# Refining a Nanobody Against a Toxin-Binding Domain, One Substitution at a Time

The target was an antitoxin Xre/MbcA/ParS-like toxin-binding domain-containing protein from Microbacteriaceae. The binder was a nanobody, a single antibody domain that contacts its target mainly through three loops, CDR1, CDR2 and CDR3. Every structure and every binding outcome described here came from computational prediction, not from a laboratory measurement.

Target sequence: MGGRRDGDAGDEPARRDDKLWEELVGPFYDITSICRSLDVSPEVARRMVERGELLGLPLRGGEFIFPSRQFGVRVELPPGLPEVLTAMRASLDPWGSALWLFQPSPIEFDGLTAVEMMRAGRLESVLAIAQELGRFWDS

Starting nanobody sequence: QVQLVESGGGLVQSGDSLRLSCTASGRYLFILLMGWYRQAPGKRRELVADILINGNTNYADSVKGRFTISRDNTKDTVYLQMNSLKPEDTAVYYCNAFLYRDGRDYWGKGTQVTVSS

Computed backbone of the complex, before any changes:
């Protein structure tokens, strides 16, 4: 259940389930697919997640899934991903970090997503906002 | 806390239009989903339309083609443009917001829309 809280069954408004997360964050690779794409072992992929070099989203069973939206051409990861994820880690879990990375920001990023900004060479702008949000949500 | 303030309700005639708005008060809100529900007397509250933070929309069948939902993420405001109103649309309309950090839905107090024949 990503970063959302389960509510009472049958009483919840529509679109509060796993389909919401698929819509906002997906699609996803599983561990087998990501290891093939990156040409790494599962142990290396898990280490990359720990270091913030790869964004992995934990499932209840302890497995990871990997949003494809983090990747560019030829499965290229965005520059500065470890720094950005570290800046947000104190205040957001991996699911919240993914949401923030993939949603367009009309004010802060002139309608681009954080990932698009990072790829466009604007990492310092992304880091500044990530750090501000981290401080605000910690207070 | 987060408060939702609706506006734009009123009494209109069949065929008229109304625009509802709802603003979430608070700082650094991470509102994943905003929407409108309605409740007529003696009926259950039902979804009218909702809109995700990424702009994707969902509508009840009864309002498709007549109602348009939009949101302004710079103001944390959702709008419902209601065209070709029918007496069946008469209800109290409630704003809804689902926040990431809380994992909870918030509701406005509602605004009355009355459509006379």
């Amino acid at each position: 259940m990503g970063g959302r809280r389960d509510g009472d069954a049958g009483d919840e408004p529509a679109r509060r389930d796993d389909k919401l997360w698929e819509e906002l964050v997906g699609p996803f690779y599983d561990i087998t697919s990501i290891c093939r794409s990156l040409d790494v072992s599962p142990e290396v992929a898990r280490r990359m997640v720990e270091r913030g070099e790869l964004l992995g989203l934990p499932l209840r069973g302890g497995e990871f899934i990997f949003p494809s939206r983090q990747f560019g051409v030829r499965v290229e990861l965005p520059p500065g991903l470890p720094e950005v994820l570290t800046a947000m880690r104190a205040s957001l879990d991996p699911w919240g970090s993914a949401l923030w990375l993939f949603q367009p920001s009309p004010i802060e990023f002139d309608g681009l997503t954080a990932v698009e900004m990072m790829r466009a060479g604007r990492l310092e702008s992304v880091l500044a906002i990530a750090q501000e949000l981290g401080r605000f949500w910690d207070s | 806390q987060v408060q939702l303030v609706e506006s734009g309700g009123g009494l209109v005639q069949s065929g008229d239009s109304l625009r509802l708005s709802c603003t979430a008060s608070g700082r650094y809100l991470f509102i994943l989903l905003m929407g409108w529900y309605r409740q007529a007397p003696g009926k259950r509250r039902e979804l009218v339309a909702d809109i995700l933070i990424n702009g994707n929309t969902n509508y009840a069948d009864s309002v498709k083609g007549r109602f348009t939902i939009s949101r302004d993420n710079t103001k944390d405001t959702v709008y419902l443009q209601m065209n070709s109103l029918k007496p069946e649309d008469t209800a109290v309309y409630y704003c809804n917001a689902f926040l990431y950090r809380d994992g909870r839905d918030y509701w406005g107090k509602g605004t009355q829309v009355t459509v006379s024949s």

Residues were numbered sequentially along each chain, so the nanobody positions do not follow an antibody numbering scheme.

## The site

The modelled site on the target combined two kinds of surface. One was greasy and largely helical, with target residues Leu20, Trp21, Leu24, Leu99, Trp100 and Trp137. The other was basic, with target residues Arg15 and Arg16 in a loop. Acidic target residues Glu23, Asp93 and Glu132 lay among them.

The starting nanobody met the greasy surface with Phe30 and Leu32 of CDR1, Leu52 and Ile53 of CDR2, and Tyr100 of CDR3. It met the arginines with Asp50 of CDR2 and with Asn96 and Asp105 of CDR3. Each variant below was compared with the baseline, meaning the best design up to that point.

## Thr57Asp

With Thr57Asp applied, binding to the target was presumably maintained, and the baseline stayed as it was. Binder Thr57, in CDR2, had only grazed target Arg15. An acid near an arginine might have formed a salt bridge, but Asp57 settled into no steady contact. Elsewhere, binder Arg27 gained a salt bridge with target Glu132, while binder Leu32 lost its contact with Trp21 and binder Tyr100 its contact with Leu92. The position probably sat too far out of the interface for its charge to matter.

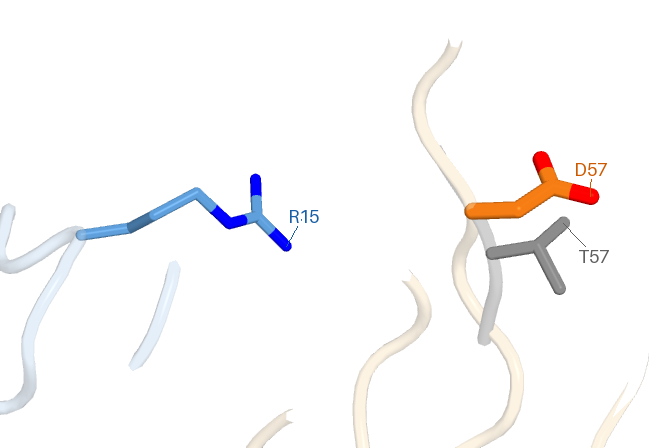
Thr57Asp in close-up, with the old side chain in gray, the new one in orange and target residue Arg15 in blue. These views use one predicted model apiece and draw its polar contacts as dashes; the discussion ignores those that don't recur across predictions.

## Thr57Trp

Re: Thr57Trp on this binder, the prediction was that it bound the target just like the baseline, which was kept. The large aromatic ring of Trp57 found no steady partner on the target either. Binder Arg27 again paired with target Glu132, but Leu32 lost Trp21, and the backbone hydrogen bond from binder Asn56 to target Arg15 disappeared. Size, like charge, seemed to count for little here.

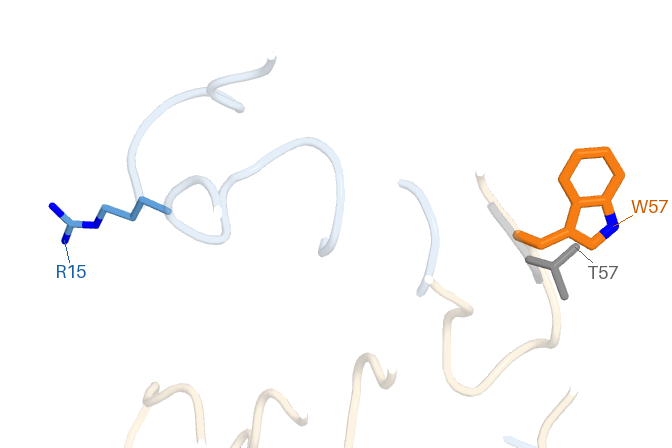
Close-up of Thr57Trp, with target residue Arg15 drawn.

## Arg101Tyr

The predicted binding call for Arg101Tyr against the target was a loss, so the baseline did not change. Binder Arg101, in CDR3, had lain against target Trp137. The substitution exchanged a long, positively charged side chain for an uncharged aromatic one. The model gave no trustworthy placement for this variant, so its contacts could not explain the result. Losing the positive charge may have contributed.

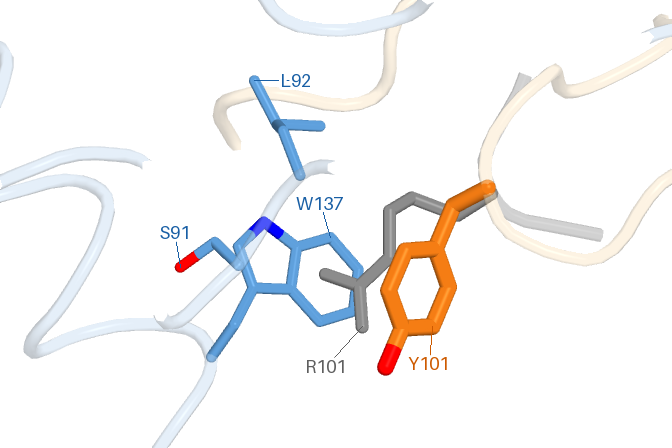
Close-up of Arg101Tyr, with target residues Ser91, Leu92 and Trp137 drawn.

## Gly103Met

Where Gly103Met was made, this binder's predicted affinity climbed, and the variant became the new baseline. Binder Gly103, in CDR3, had no side chain to offer and came only marginally near target Arg5. Met103 rested against target Trp21. Binder Asn54 also gained a hydrogen bond to target Glu23, while binder Leu32 gave up its own contact with Trp21. The likeliest reason for the gain was the added hydrophobic side chain against an aromatic residue.

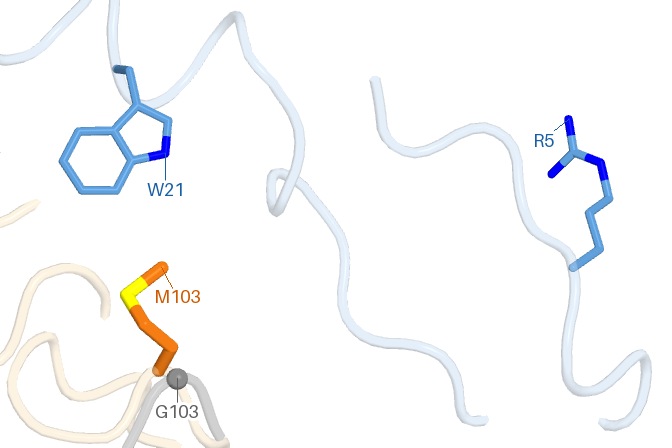
Close-up of Gly103Met, with target residues Arg5 and Trp21 drawn.

## Phe30Ala

When Phe30Ala was put into the binder, predicted affinity for the target fell, and the baseline was retained. Binder Phe30, in CDR1, had packed against target Leu99, Trp100 and Trp137. Ala30 kept no steady contact with any of them. Neighboring binder Tyr28 also lost its hydrogen bond to Glu132 and its packing against Glu132 and Leu133. Alanine was probably too small to replace the aromatic ring on this greasy surface.

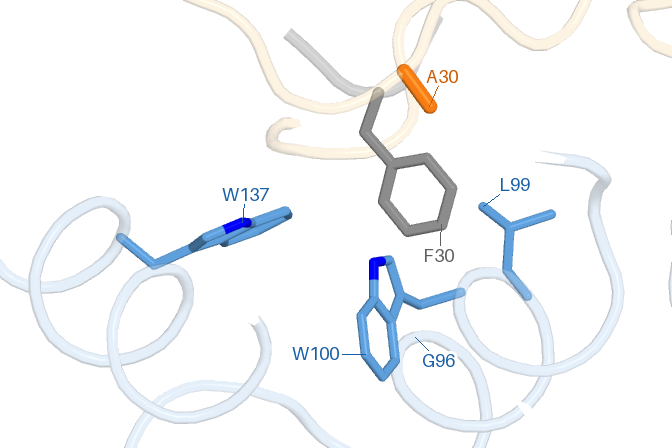
Close-up of Phe30Ala, with target residues Gly96, Leu99, Trp100 and Trp137 drawn.

## Leu33Val

With Leu33Val introduced, what we saw was tighter predicted binding, and the variant became the new baseline. Binder Leu33, in CDR1, had packed against target Arg15. The shorter Val33 packed against target Leu20 instead, a match between two hydrophobic side chains that may have helped. The change had costs: binder Asn54 lost its hydrogen bond to Glu23, and binder Asn56 lost its backbone hydrogen bond to Arg15.

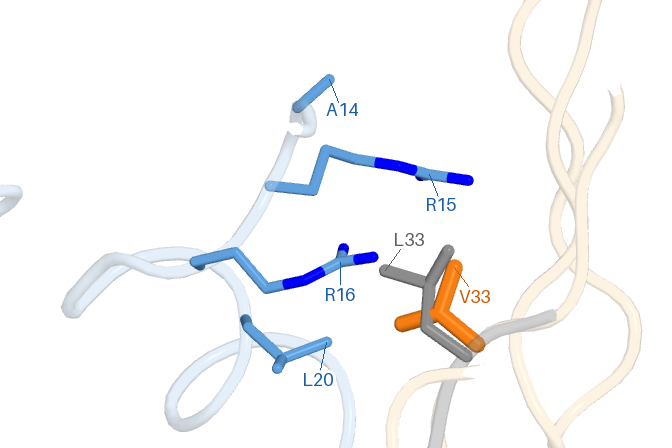
Close-up of Leu33Val, with target residues Ala14, Arg15, Arg16 and Leu20 drawn.

## Leu52Gln

With Leu52Gln applied, binding to the target was presumably reduced, and by a large margin, so the baseline stood. Binder Leu52, in CDR2, had touched target Arg15, Leu20, Glu23 and Leu24. Gln52 kept only Leu20. The whole predicted pose shifted, and binder Leu32, Val33 and Tyr37 lost contacts with Leu24, Leu20 and Pro13 respectively. A polar side chain was probably a poor fit beside the two target leucines.

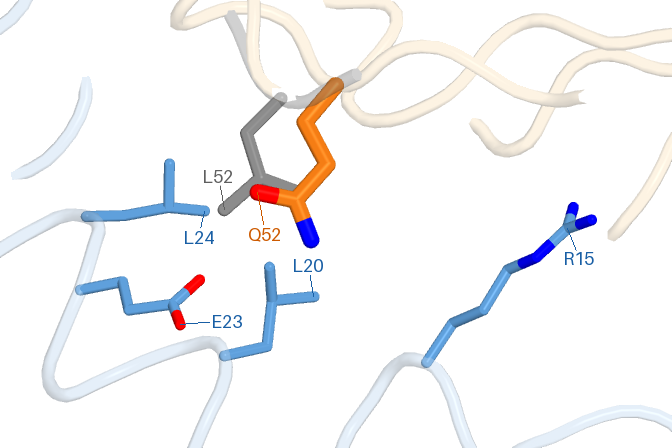
Close-up of Leu52Gln, with target residues Arg15, Leu20, Glu23 and Leu24 drawn.

## Asn96Glu

Re: Asn96Glu on this binder, it was predicted to bind the target far more loosely, and the baseline was kept. Binder Asn96, in CDR3, had made a hydrogen bond to target Arg16. Glu96 formed a salt bridge with target Arg5 instead, and the pose shifted. Binder Asp50 exchanged its salt bridge with Arg15 for one with Arg16, binder Leu52 lost Arg15, and binder Tyr37 lost its hydrogen bond to the backbone of Ala14. The added negative charge may have drawn the arginines into a less favorable arrangement.

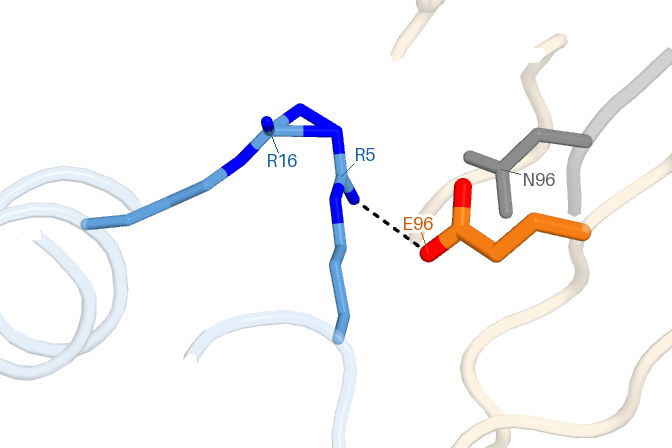
Close-up of Asn96Glu, with target residues Arg5 and Arg16 drawn.

## Thr57Ser

The predicted binding call for Thr57Ser against the target was no change, and the baseline remained. Ser57 grazed target Arg15 much as Thr57 had, which was unsurprising for two small hydroxyl-bearing side chains. Binder Asn54 regained its hydrogen bond to target Glu23, yet no predicted improvement came with it.

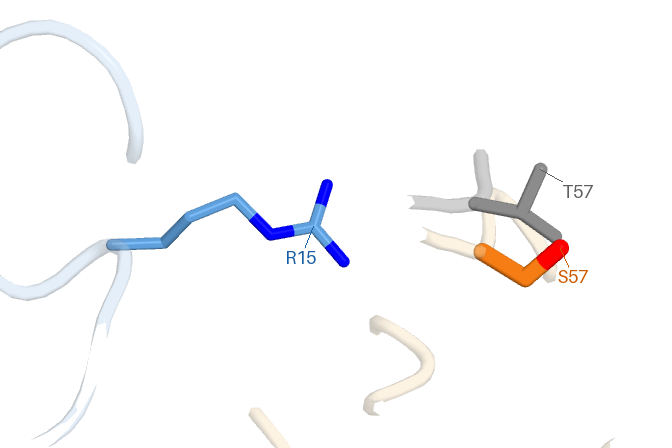
Close-up of Thr57Ser, with target residue Arg15 drawn.

## Tyr28Lys

Where Tyr28Lys was made, this binder's predicted affinity was preserved, and the baseline was not replaced. Binder Tyr28, in CDR1, had made a hydrogen bond to target Glu132 and packed against Glu132, Leu133 and Phe136. Lys28 made no steady contact, despite the acidic residue nearby. Binder Leu29 newly packed against target Trp137, but Phe30 lost that same residue, Arg101 lost a hydrogen bond to its backbone, and Thr74 lost Pro106. These gains and losses may roughly have offset one another.

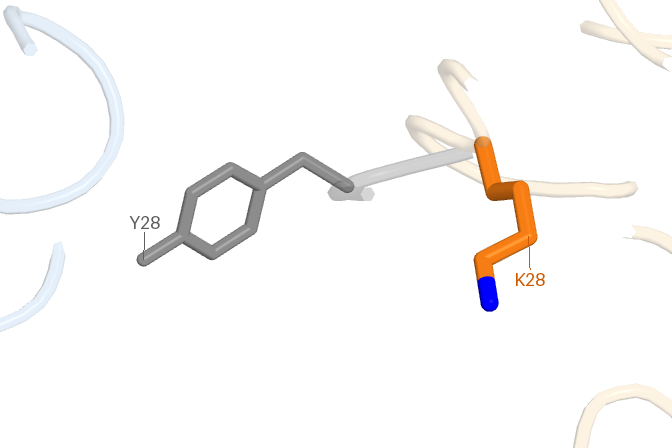
Close-up of Tyr28Lys, with the old binder laid onto the new pose and no target residue close enough to be drawn.

## Asp105Gln

When Asp105Gln was put into the binder, predicted affinity for the target fell sharply, leaving the baseline in place. Binder Asp105, in CDR3, had packed against target Pro13 and formed a salt bridge with target Arg16. Glutamine is polar but uncharged, so it could not have maintained that salt bridge. The variant's pose was too uncertain for its new contacts to be read.

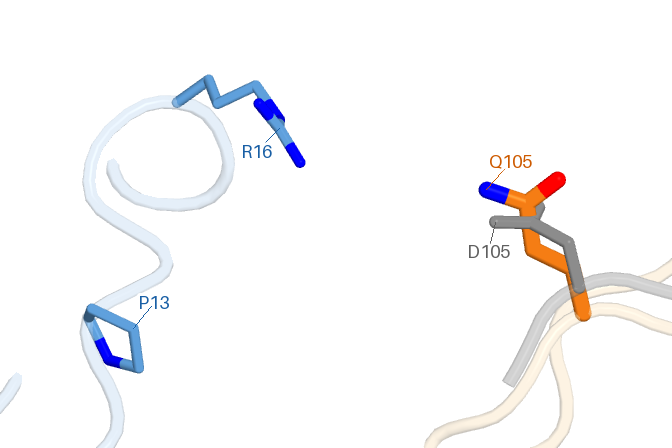
Close-up of Asp105Gln, with target residues Pro13 and Arg16 drawn.

## Leu52Ala

With Leu52Ala introduced, what we saw was much looser predicted binding, and the baseline was unchanged. Alanine kept the hydrophobic character of binder Leu52 but removed most of its bulk. That probably left too little side chain to cover target Arg15, Leu20, Glu23 and Leu24, although the model offered no dependable pose to confirm it.

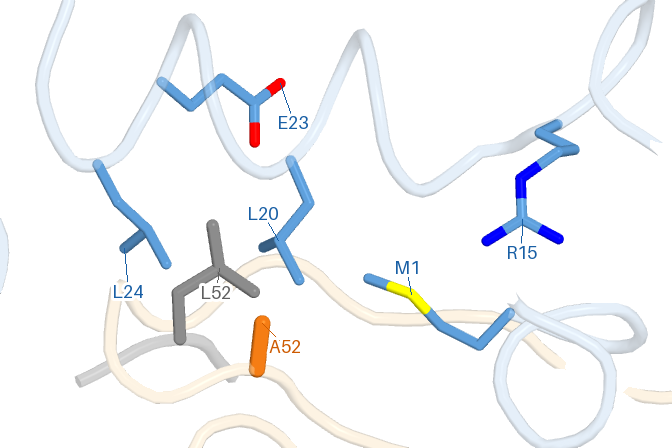
Close-up of Leu52Ala, with target residues Met1, Arg15, Leu20, Glu23 and Leu24 drawn.

## Leu52Phe

With Leu52Phe applied, binding to the target was presumably reduced, again by a large margin, and the baseline held. Phe52 still packed against target Leu20 and Glu23 and added Lys19, but it lost Arg15 and Leu24. Binder Val33 lost Leu20, and binder Tyr37 lost both Pro13 and the backbone of Ala14. The bulkier ring was probably too large for the space leucine had filled.

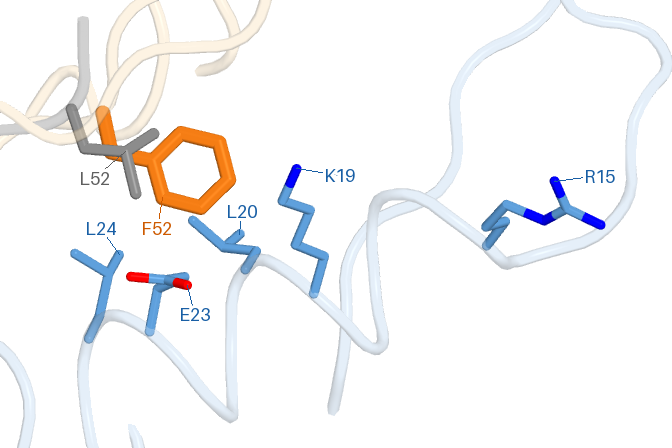
Close-up of Leu52Phe, with target residues Arg15, Lys19, Leu20, Glu23 and Leu24 drawn.

## Tyr28Thr

Re: Tyr28Thr on this binder, it was predicted to bind the target more tightly, and it became the new baseline. Like Lys28, Thr28 made no steady contact and gave up everything Tyr28 had held. Binder Leu29 again packed against target Trp137. This time, binder Arg27 also gained a hydrogen bond to the backbone of target Ser139, and Phe30 and Arg101 kept their hold on Trp137. Those differences may account for the better result, though the contacts do not settle it.

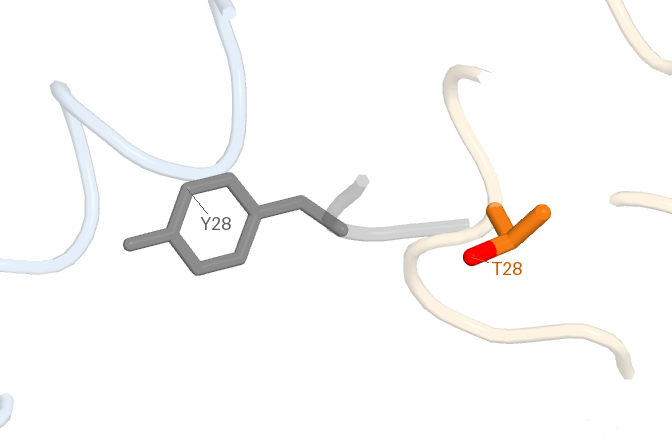
Close-up of Tyr28Thr, with the old binder laid onto the new pose and no target residue close enough to be drawn.

## Asp105Leu

The predicted binding call for Asp105Leu against the target was a large loss, so the baseline was kept. Leu105 made no steady contact, and both the packing on target Pro13 and the salt bridge with Arg16 were gone. Binder Asn96 also lost its hydrogen bond to Arg16, Val33 lost its packing there, and Tyr37 lost the backbone of Ala14. Binder Leu32 gained Leu20, which did not make up for the rest. As with glutamine, the missing negative charge was the likeliest problem.

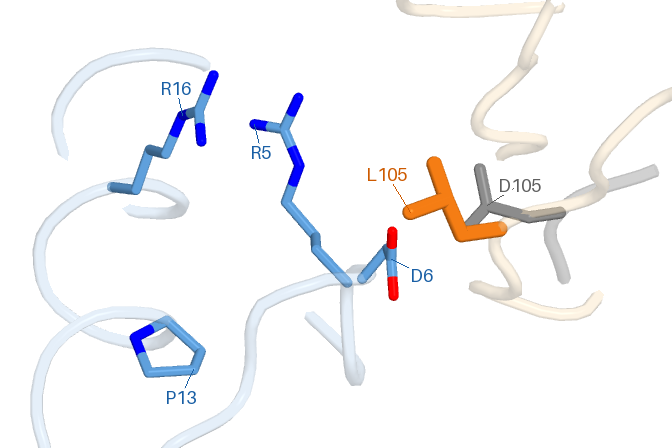
Close-up of Asp105Leu, with target residues Arg5, Asp6, Pro13 and Arg16 drawn.

## The final design

The best design carried Gly103Met, Leu33Val and Tyr28Thr together. It was predicted to bind far better than the starting nanobody, with moderate confidence in its modelled interface.

Final nanobody sequence: QVQLVESGGGLVQSGDSLRLSCTASGRTLFILVMGWYRQAPGKRRELVADILINGNTNYADSVKGRFTISRDNTKDTVYLQMNSLKPEDTAVYYCNAFLYRDMRDYWGKGTQVTVSS

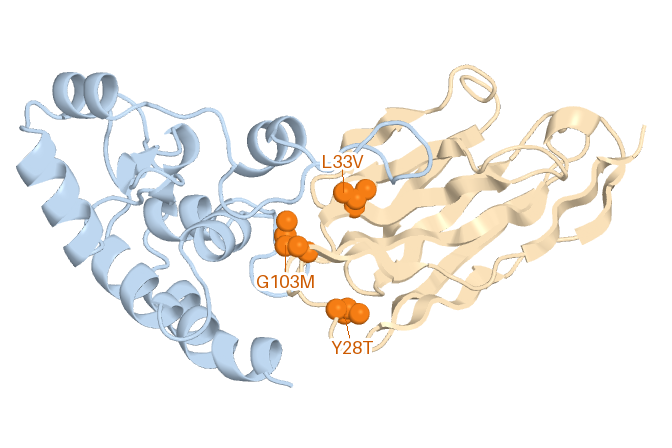
The whole final complex, with the target in pale blue, the binder in pale orange and the side chains that differ from the start shown as orange spheres.

## What this target wants from a binder

The predictions favored a binder that paired a hydrophobic core with a well-placed negative charge. Binder position 52 was the most thoroughly tested part of that core. It favored leucine, while a polar, a smaller and a larger side chain all brought large predicted losses. Position 30 favored a large aromatic side chain over alanine, facing target Leu99, Trp100 and Trp137. Position 103 favored methionine over glycine, beside target Trp21, and position 33 favored valine over leucine.

Facing the basic loop, position 105 favored aspartate, since neither a neutral polar nor a hydrophobic replacement was tolerated. More acid was not automatically better: at position 96, asparagine was strongly preferred to glutamate. Position 101 favored arginine over tyrosine, though the reason remained unclear.

Position 28 showed that a lost contact need not mean weaker predicted binding, since threonine outdid tyrosine while touching nothing steadily. Position 57 tolerated acidic, bulky and small side chains alike, so it offered little leverage. The predictions therefore favored preserving Leu52, Asp105 and Asn96, keeping an aromatic at 30, and looking for gains where a modest hydrophobic side chain could meet the target's own greasy residues.